Fitting a minibinder to a Rosistilla nickel uptake protein

An arginine sits in a loop of this binding site, offering a positive charge beside a stretch of strands that carry methionine, valine and leucine. The target is the nickel uptake substrate-specific transmembrane region from Rosistilla, possibly just one domain of it, and the binder is a 78-residue minibinder. All structures and binding changes here are computed, with nothing measured in a lab.

Target sequence: MPETGLVEGTVTMDGQPLPNVSIVFQPQDDPKARASMALSDEQGHYSLSYHADKQGALIGPHKVSVTTPSDAPDPSGQAKEPIPAKYNSKSELVVEVQAGSNDIPLELTSK

Starting binder: NPPDFSRAMLEETLGFIDKGKFKSPSHLRQFLEIRAQAPQDPAGFTEENVRALQRLIRERGGSIEAAREVVRELLAQQ

The two are predicted to dock like this:
Amino acid sequence: MPETGLVEGTVTMDGQPLPNVSIVFQPQDDPKARASMALSDEQGHYSLSYHADKQGALIGPHKVSVTTPSDAPDPSGQAKEPIPAKYNSKSELVVEVQAGSNDIPLELTSK
Amino acid sequence: NPPDFSRAMLEETLGFIDKGKFKSPSHLRQFLEIRAQAPQDPAGFTEENVRALQRLIRERGGSIEAAREVVRELLAQQ
């Protein structure tokens, strides 16, 4: 398997932890390369998996997408504000993954 | 036409399931769809075989445990 950098961080919306969201890092240099994925926990923390047996993401720039799975828990009983398209289907987030460990907070805004 | 599931596709999917990486069925579906977007990956996730796997899982009830059972049965046929 190729070299990966470990990636962890916290995802927030307007400064509040964003739990139970799917996070995808898609290599920008090769859009057909393997993406890495995570689900944020109840504190908004995520840790990427590249393969079942390999954590992290490929080295280099990645486009980051954040989505809410349709069957994710919603403890408020109210519909949560949807994730803006600039972080989802039309993501504008680009981050660099380096060898070793990467702490990459994802600080989203609802605007 | 019968699906042509690769062993590598099934083993990776089972590996994620067994490590608890999917907390909901929609996470599993998203994983499969994202893997199908990397057709050059040697694991062999294609749009055709991902759709076939999703159909089999849905027919079994659509849960993460149904997915584990389906994937294990398919691996046993390899």

The binder meets the site with its first two helices and the loops that follow them. Each candidate adds substitutions to the running best and is compared with it. Target residues are always labelled as such; all others belong to the binder.

Candidate 1. p.Glu12Lys, p.Gln30Glu, p.Ile34Met and p.Gln37His: a much worse binder, by prediction. The complex cannot be modelled reliably, so only the old contacts offer clues. In helix 1, Glu12 forms a salt bridge with target Arg34, which a lysine could repel. In helix 2, Gln30 hydrogen-bonds to target Ser22 and Thr67, Ile34 rests against target Val24 and Met37, and Gln37 is peripheral. The starting design stays.

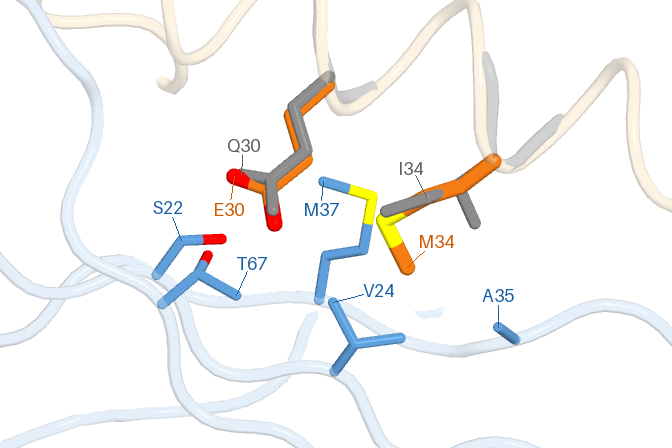
p.Ile34Met and p.Gln30Glu, overlaid on the earlier pose near target Ser22, Val24, Met37 and Thr67, with old side chains gray, new ones orange and target residues blue. These views use one predicted model apiece and draw its polar contacts as dashes; the description keeps to bonds found in a majority of the models.

Candidate 2. Incorporating p.Phe16Gln, p.Pro25Ile, p.Ser26Ala and p.Ala43Ser is predicted to boost affinity. Gln16 in helix 1 gives up the phenylalanine's contact with target His51 but hydrogen-bonds to target Ser49. In helix 2, Ala26 sheds the serine's hydrogen bonds to target Asp71 and nestles against target Pro69 and Ser70, while Ile25 makes no lasting contact. Loop residue Ser43 adds a hydrogen bond to target Arg34. The new polar contacts may help, though credit cannot be divided. All four substitutions enter the running best.

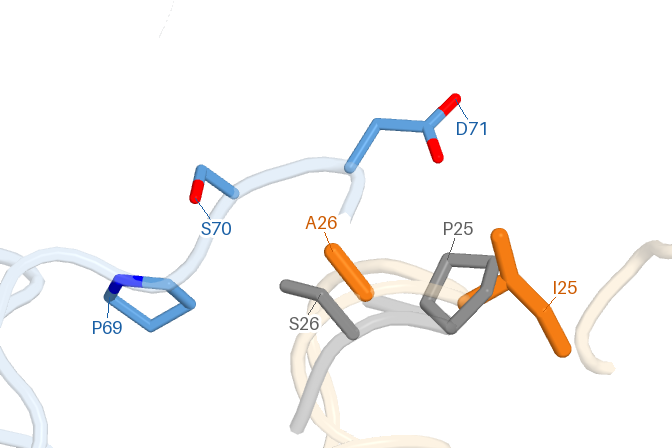
p.Ser26Ala and p.Pro25Ile beside target Pro69, Ser70 and Asp71.

Candidate 3. With p.Gln16Arg, p.Arg35Gln, p.Asp41Pro and p.Pro42Asp introduced, predicted affinity falls sharply. No dependable arrangement emerges. Before the change, Arg35 in helix 2 hydrogen-bonds to the backbone of target Ala35 and Tyr50, and loop residue Asp41 pairs with target Arg34, which Pro42 only grazes. Glutamine has less reach than arginine and proline has no charge, so both anchors may be lost.

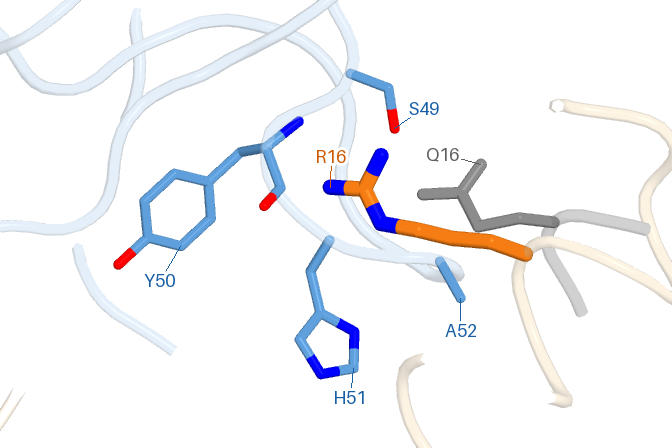
p.Gln16Arg beside target Ser49, Tyr50, His51 and Ala52.

Candidate 4. For the variant with p.Gln30His and p.Gln40Tyr, modelled binding deteriorates greatly. His30 preserves the hydrogen bonds to target Ser22 and Thr67. Tyr40, in the loop after helix 2, leans on target Lys32, while neighboring Pro39 loses its contact with that lysine. These small shifts do not explain so large a drop.

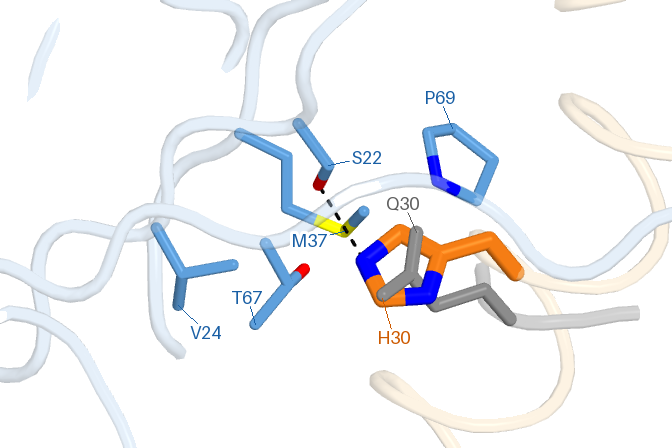
p.Gln30His among target Ser22, Val24, Met37, Thr67 and Pro69.

Candidate 5. The predicted effect of p.Glu12Tyr with p.Lys23His is strongly unfavorable. The binder's placement becomes uncertain. Tyrosine cannot reproduce Glu12's salt bridge with target Arg34, and histidine may fit poorly where Lys23, in the loop between the helices, lies against target Leu39.

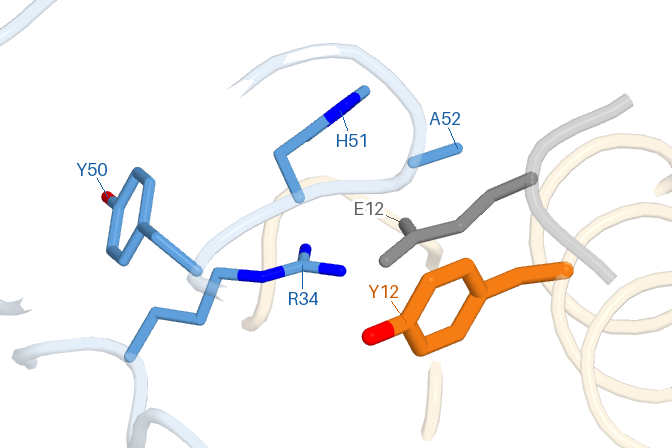
p.Glu12Tyr near target Arg34, Tyr50, His51 and Ala52.

Candidate 6. Modelling suggests that, with p.Gly15Gln and p.Arg35Gln, the binder loses much of its affinity. Gln15 in helix 1 gains contact with target Ala52, but Gln35 only skims the surface, without the arginine's backbone hydrogen bonds. Gln16 and Ser43 lose their hydrogen bonds too. Arg35 sits close to the like-charged target Arg34, yet its bonds may be worth more than that repulsion costs.

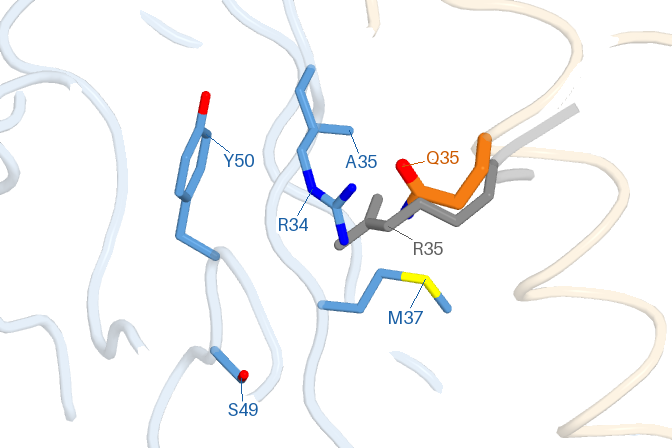
p.Arg35Gln near target Arg34, Ala35, Met37 and Tyr50.

Candidate 7. p.Glu12His and p.Gln16Glu: a far weaker binder in the prediction. The model offers no trustworthy geometry for these helix 1 changes. Moving the acid one turn along apparently fails to replace Glu12's pairing with target Arg34, and glutamate lacks the amide donor that Gln16 can offer target Ser49.

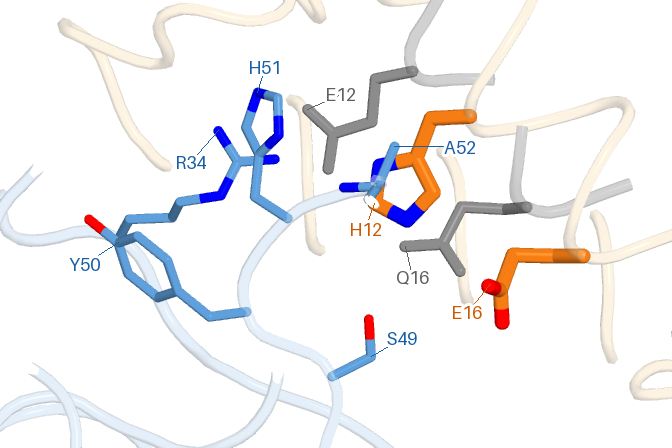
p.Glu12His and p.Gln16Glu near target Arg34, Ser49, His51 and Ala52.

Candidate 8. Incorporating p.Lys21Gln, p.Ala26Val, p.Arg29Glu and p.Asp41Asn is expected to reduce affinity severely. The docking is unresolved. Loop residue Lys21 has little contact to lose, but Arg29 in helix 2 forms a salt bridge with target Asp71, which glutamate could repel. Asn41 lacks the charge that attracts target Arg34, and valine may crowd the spot beside target Pro69.

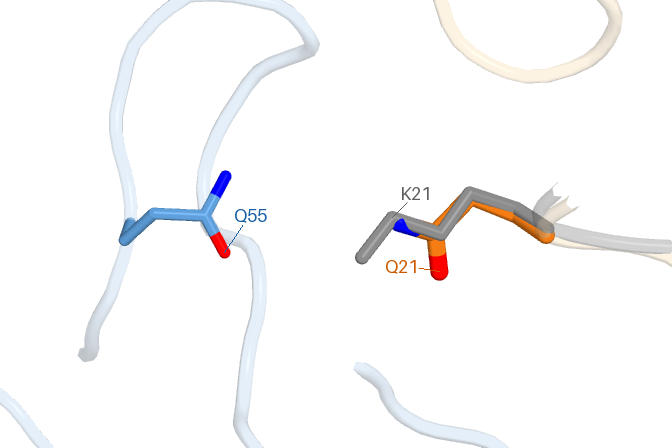
p.Lys21Gln, overlaid on the earlier pose near target Gln55.

Candidate 9. With p.Gln16Glu, p.His27Gln, p.Pro42Asp and p.Ser43Asp introduced, computed affinity drops steeply. No reliable complex is available to inspect. The substitutions remove the helix 2 histidine that touches target Leu39 and Pro69, and alter the hydrogen-bond partners of target Ser49 and Arg34. Extra acids near that arginine evidently do not rescue this combination.

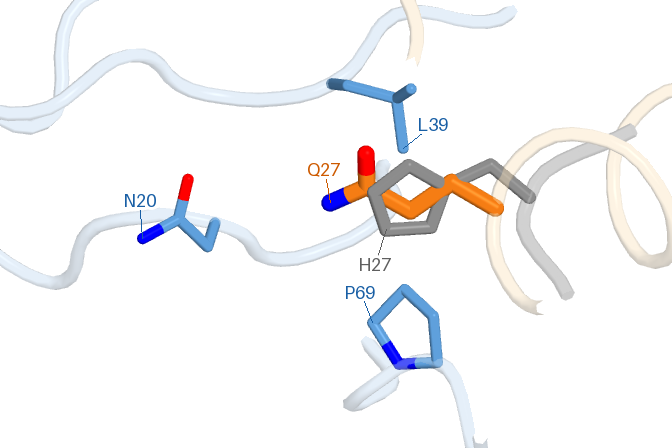
p.His27Gln near target Asn20, Leu39 and Pro69.

Candidate 10. For the variant with p.Arg29Met and p.Arg35Leu, binding is predicted to deteriorate badly. Met29 loses the salt bridge with target Asp71 and finds no other partner. Leu35 still touches target Arg34, but its hydrocarbon side chain cannot bond to the target's backbone. These lost polar links plausibly outweigh a new hydrogen bond from Glu12 to target His51.

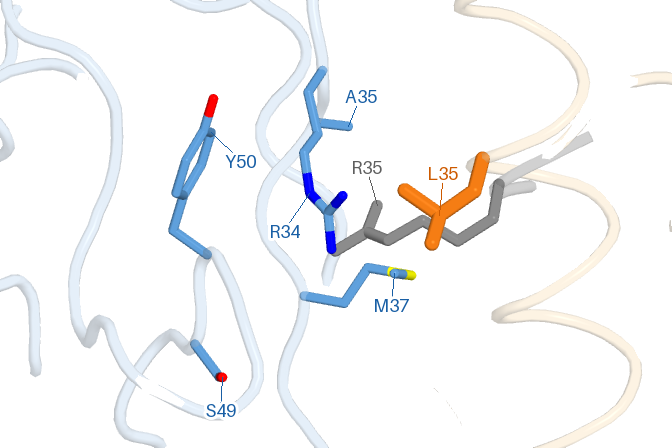
p.Arg35Leu near target Arg34, Ala35, Met37 and Tyr50.

Candidate 11. The computed effect of p.Lys23Pro, p.Arg29Tyr, p.Arg35Gln and p.Asp41Ala is highly unfavorable. The model cannot settle on a binding mode. The charged partners of target Asp71 and Arg34 at positions 29 and 41 disappear together with the long Arg35 side chain, and proline may distort the loop beside target Leu39. Any of these could contribute.

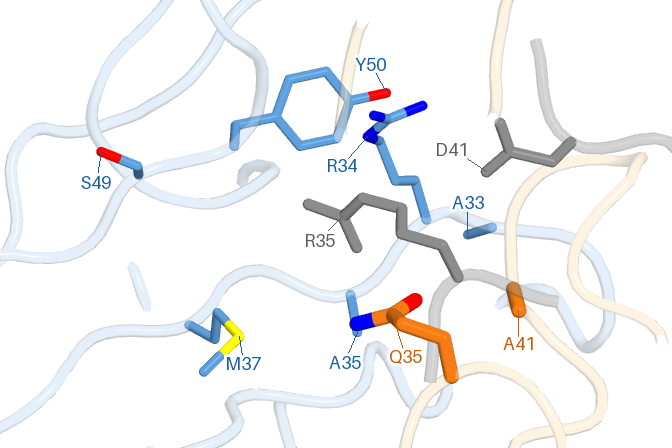
p.Arg35Gln and p.Asp41Ala near target Ala33, Arg34, Ala35 and Tyr50.

Candidate 12. Modelling suggests that p.Gln30Val with p.Asp41Glu costs the binder a great deal of affinity. Its position on the target is unclear. Valine's side chain cannot hydrogen-bond to target Ser22 or Thr67. Glu41 keeps the negative charge, though its extra length may spoil the pairing with target Arg34.

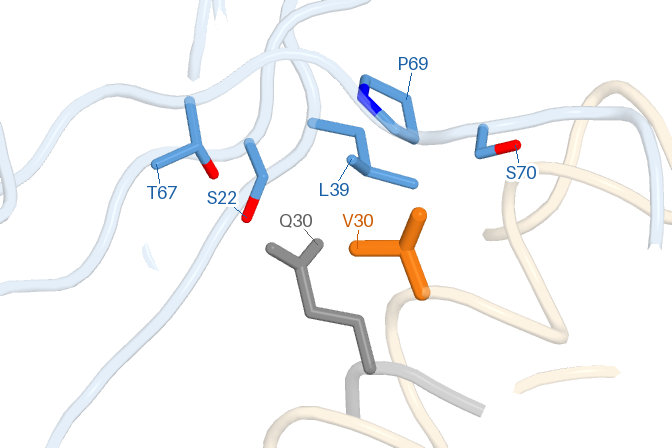
p.Gln30Val near target Ser22, Thr67 and Pro69.

Candidate 13. p.Lys21Tyr and p.Ile34Val: a worse binder, as modelled. Tyr21 hydrogen-bonds to the backbone of target Met37 and Ala38, and the smaller Val34 touches target Val24 as well as Met37. Arg35 loses its contact with that methionine, but otherwise the interface looks richer, leaving the decline largely unexplained.

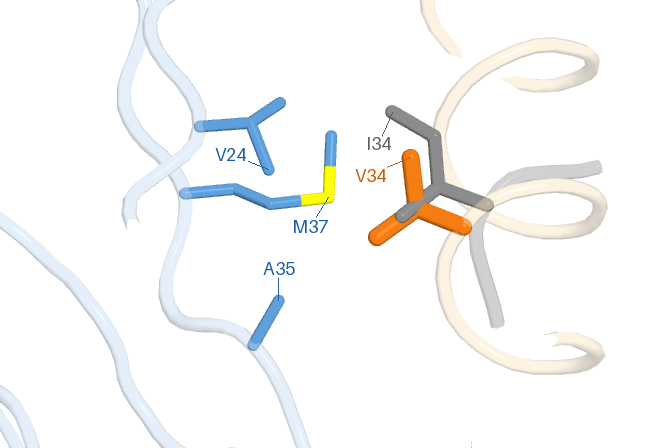
p.Ile34Val beside target Val24, Ala35 and Met37.

Candidate 14. Incorporating p.Lys21Glu, p.Phe31Leu, p.Ile34Phe and p.Pro42Arg is predicted to cut affinity drastically. No convincing structure results. In the running best, Phe31 and Ile34 of helix 2 both press against target Met37, and moving the aromatic ring may spoil that fit despite keeping it hydrophobic. Arg42 also puts a positive charge in the loop facing target Arg34.

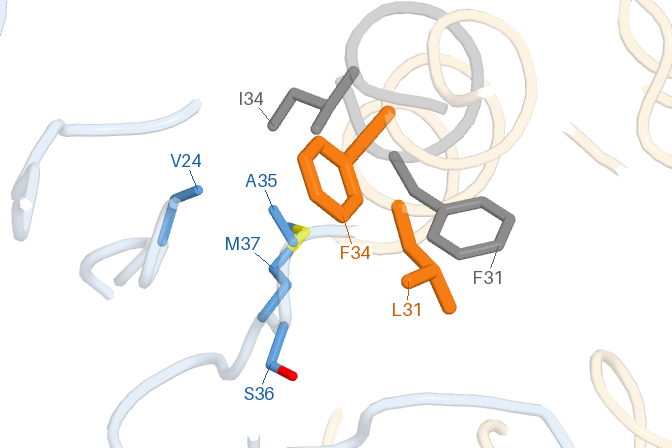
p.Ile34Phe and p.Phe31Leu near target Val24, Ala35, Ser36 and Met37.

Candidate 15. With p.Lys23Ala, p.Arg35Gln, p.Gln37Arg and p.Gln40Asp introduced, predicted affinity falls. Gln35 hydrogen-bonds to target Arg34 but lacks the arginine's links to target Ala35 and Tyr50. Ala23 only brushes target Leu39, Arg37 grazes target Pro31 and Lys32, and Asp40 finds no partner. Glu12 gains hydrogen bonds to target His51 and Ala52, perhaps softening the loss relative to other Gln35 candidates.

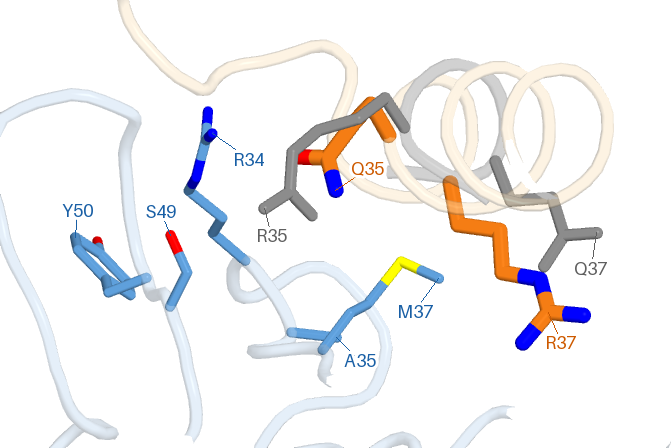
p.Arg35Gln and p.Gln37Arg, with target Arg34, Ala35, Met37 and Tyr50.

Candidate 16. For the variant with p.Lys21Met and p.Lys23Ala, modelled binding improves. Where Lys21 makes only glancing contact, Met21 lies against target Met37 and Ala38. Ala23 maintains contact with target Leu39, and Gln30 now also meets target Pro69. A flexible, nonpolar side chain plausibly suits this hydrophobic strand, enough to offset losses that include Lys19's salt bridge with target Asp53. Both loop substitutions join the running best.

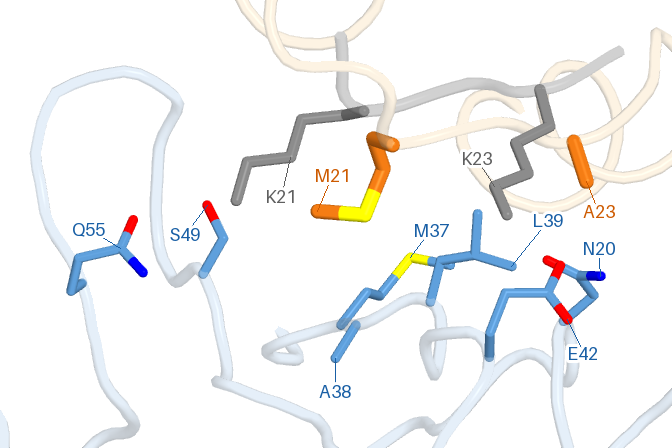
p.Lys21Met and p.Lys23Ala near target Met37, Ala38 and Leu39.

Candidate 17. The predicted effect of p.Ala26Ser, p.Gln30Trp, p.Phe31Met and p.Asp41Trp is very unfavorable. The complex is too uncertain to read. Bulky tryptophans replace the polar partners of target Ser22, Thr67 and Arg34, and target Met37 loses its aromatic neighbor. Ser26 is a less likely culprit, since the starting design accommodates it.

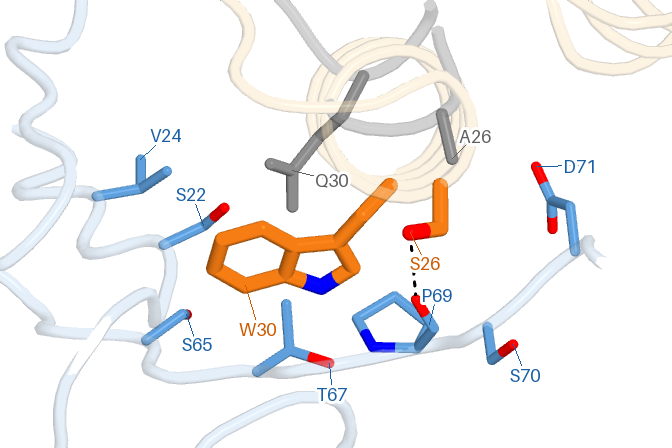
p.Gln30Trp and p.Ala26Ser near target Ser22, Thr67, Pro69 and Asp71.

Candidate 18. Modelling suggests that, with p.Pro2Leu and p.Ser24Arg, the binder retains about the same affinity. Position 2, near the N-terminus, stays off the interface. Loop residue Arg24 forms a salt bridge with target Asp71 and hydrogen-bonds to the backbone of target Pro69, but Arg29 loses its own bridge to that aspartate. One arginine seems simply to replace the other, and the running best is unchanged.

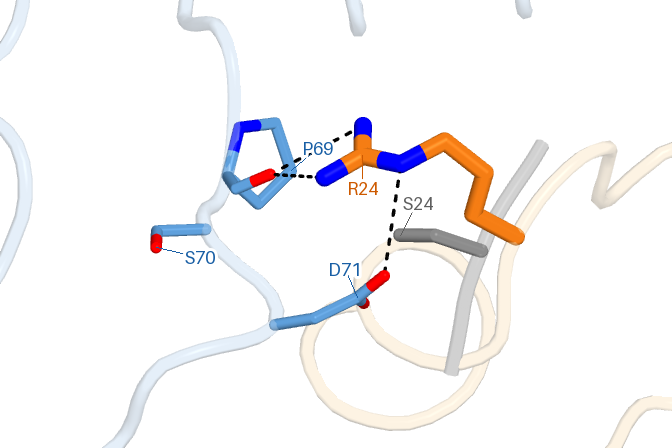
p.Ser24Arg beside target Pro69, Ser70 and Asp71.

Candidate 19. p.Gln16Arg and p.Met21Leu: a much poorer binder, by prediction. Arg16 loses the hydrogen bond to target Ser49 and brings its positive charge close to target Arg34. Branched Leu21 no longer lies against target Met37 and Ala38, and Ile34 loses touch with target Val24. Repulsion and looser packing may both contribute.

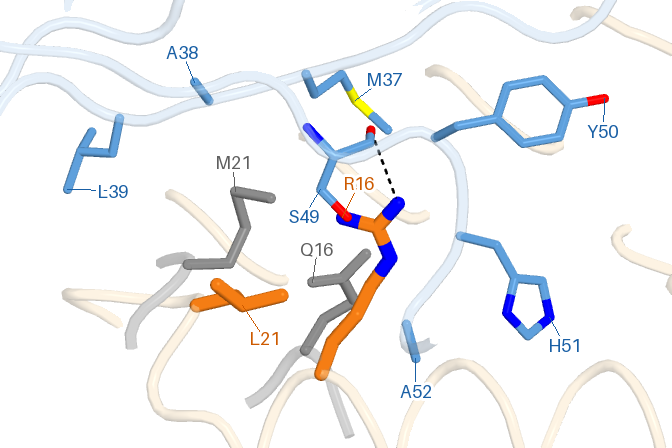
p.Gln16Arg and p.Met21Leu near target Met37, Ala38, Ser49 and Ala52.

The best design overall is candidate 16, which carries p.Phe16Gln, p.Lys21Met, p.Lys23Ala, p.Pro25Ile, p.Ser26Ala and p.Ala43Ser. It is predicted to bind far better than the starting design, and its interface is modelled with confidence.

Final binder: NPPDFSRAMLEETLGQIDKGMFASIAHLRQFLEIRAQAPQDPSGFTEENVRALQRLIRERGGSIEAAREVVRELLAQQ

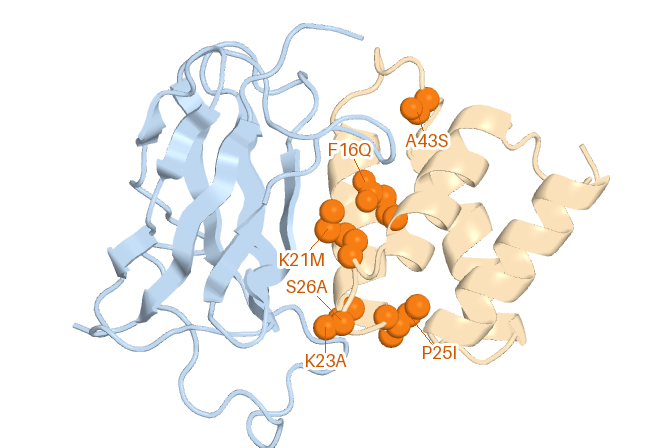
The final complex, with the target pale blue, the binder pale orange and side chains that differ from the start as orange spheres.

What does this target want? No substitution is tested alone, so the lessons are inferences. The predictions favor surrounding target Arg34 with the acids Glu12 and Asp41 and the hydroxyl of Ser43. They also favor keeping Arg35, despite its charge, apparently for its reach to the backbone of target Ala35 and Tyr50. Neutral, polar glutamines suit position 16, against target Ser49, and position 30, against target Ser22 and Thr67. Target Asp71 takes an arginine, at position 29 or about equally well at 24.

Around target Met37, the predictions favor a hydrophobic set of Met21, Phe31 and Ile34, with small alanines at 23 and 26 against target Leu39 and Pro69. They argue against removing the acids at 12 and 41, shortening Arg35, placing either charge at 16, replacing Gln30, or assuming that one hydrophobic side chain can stand in for another beside the target's methionine.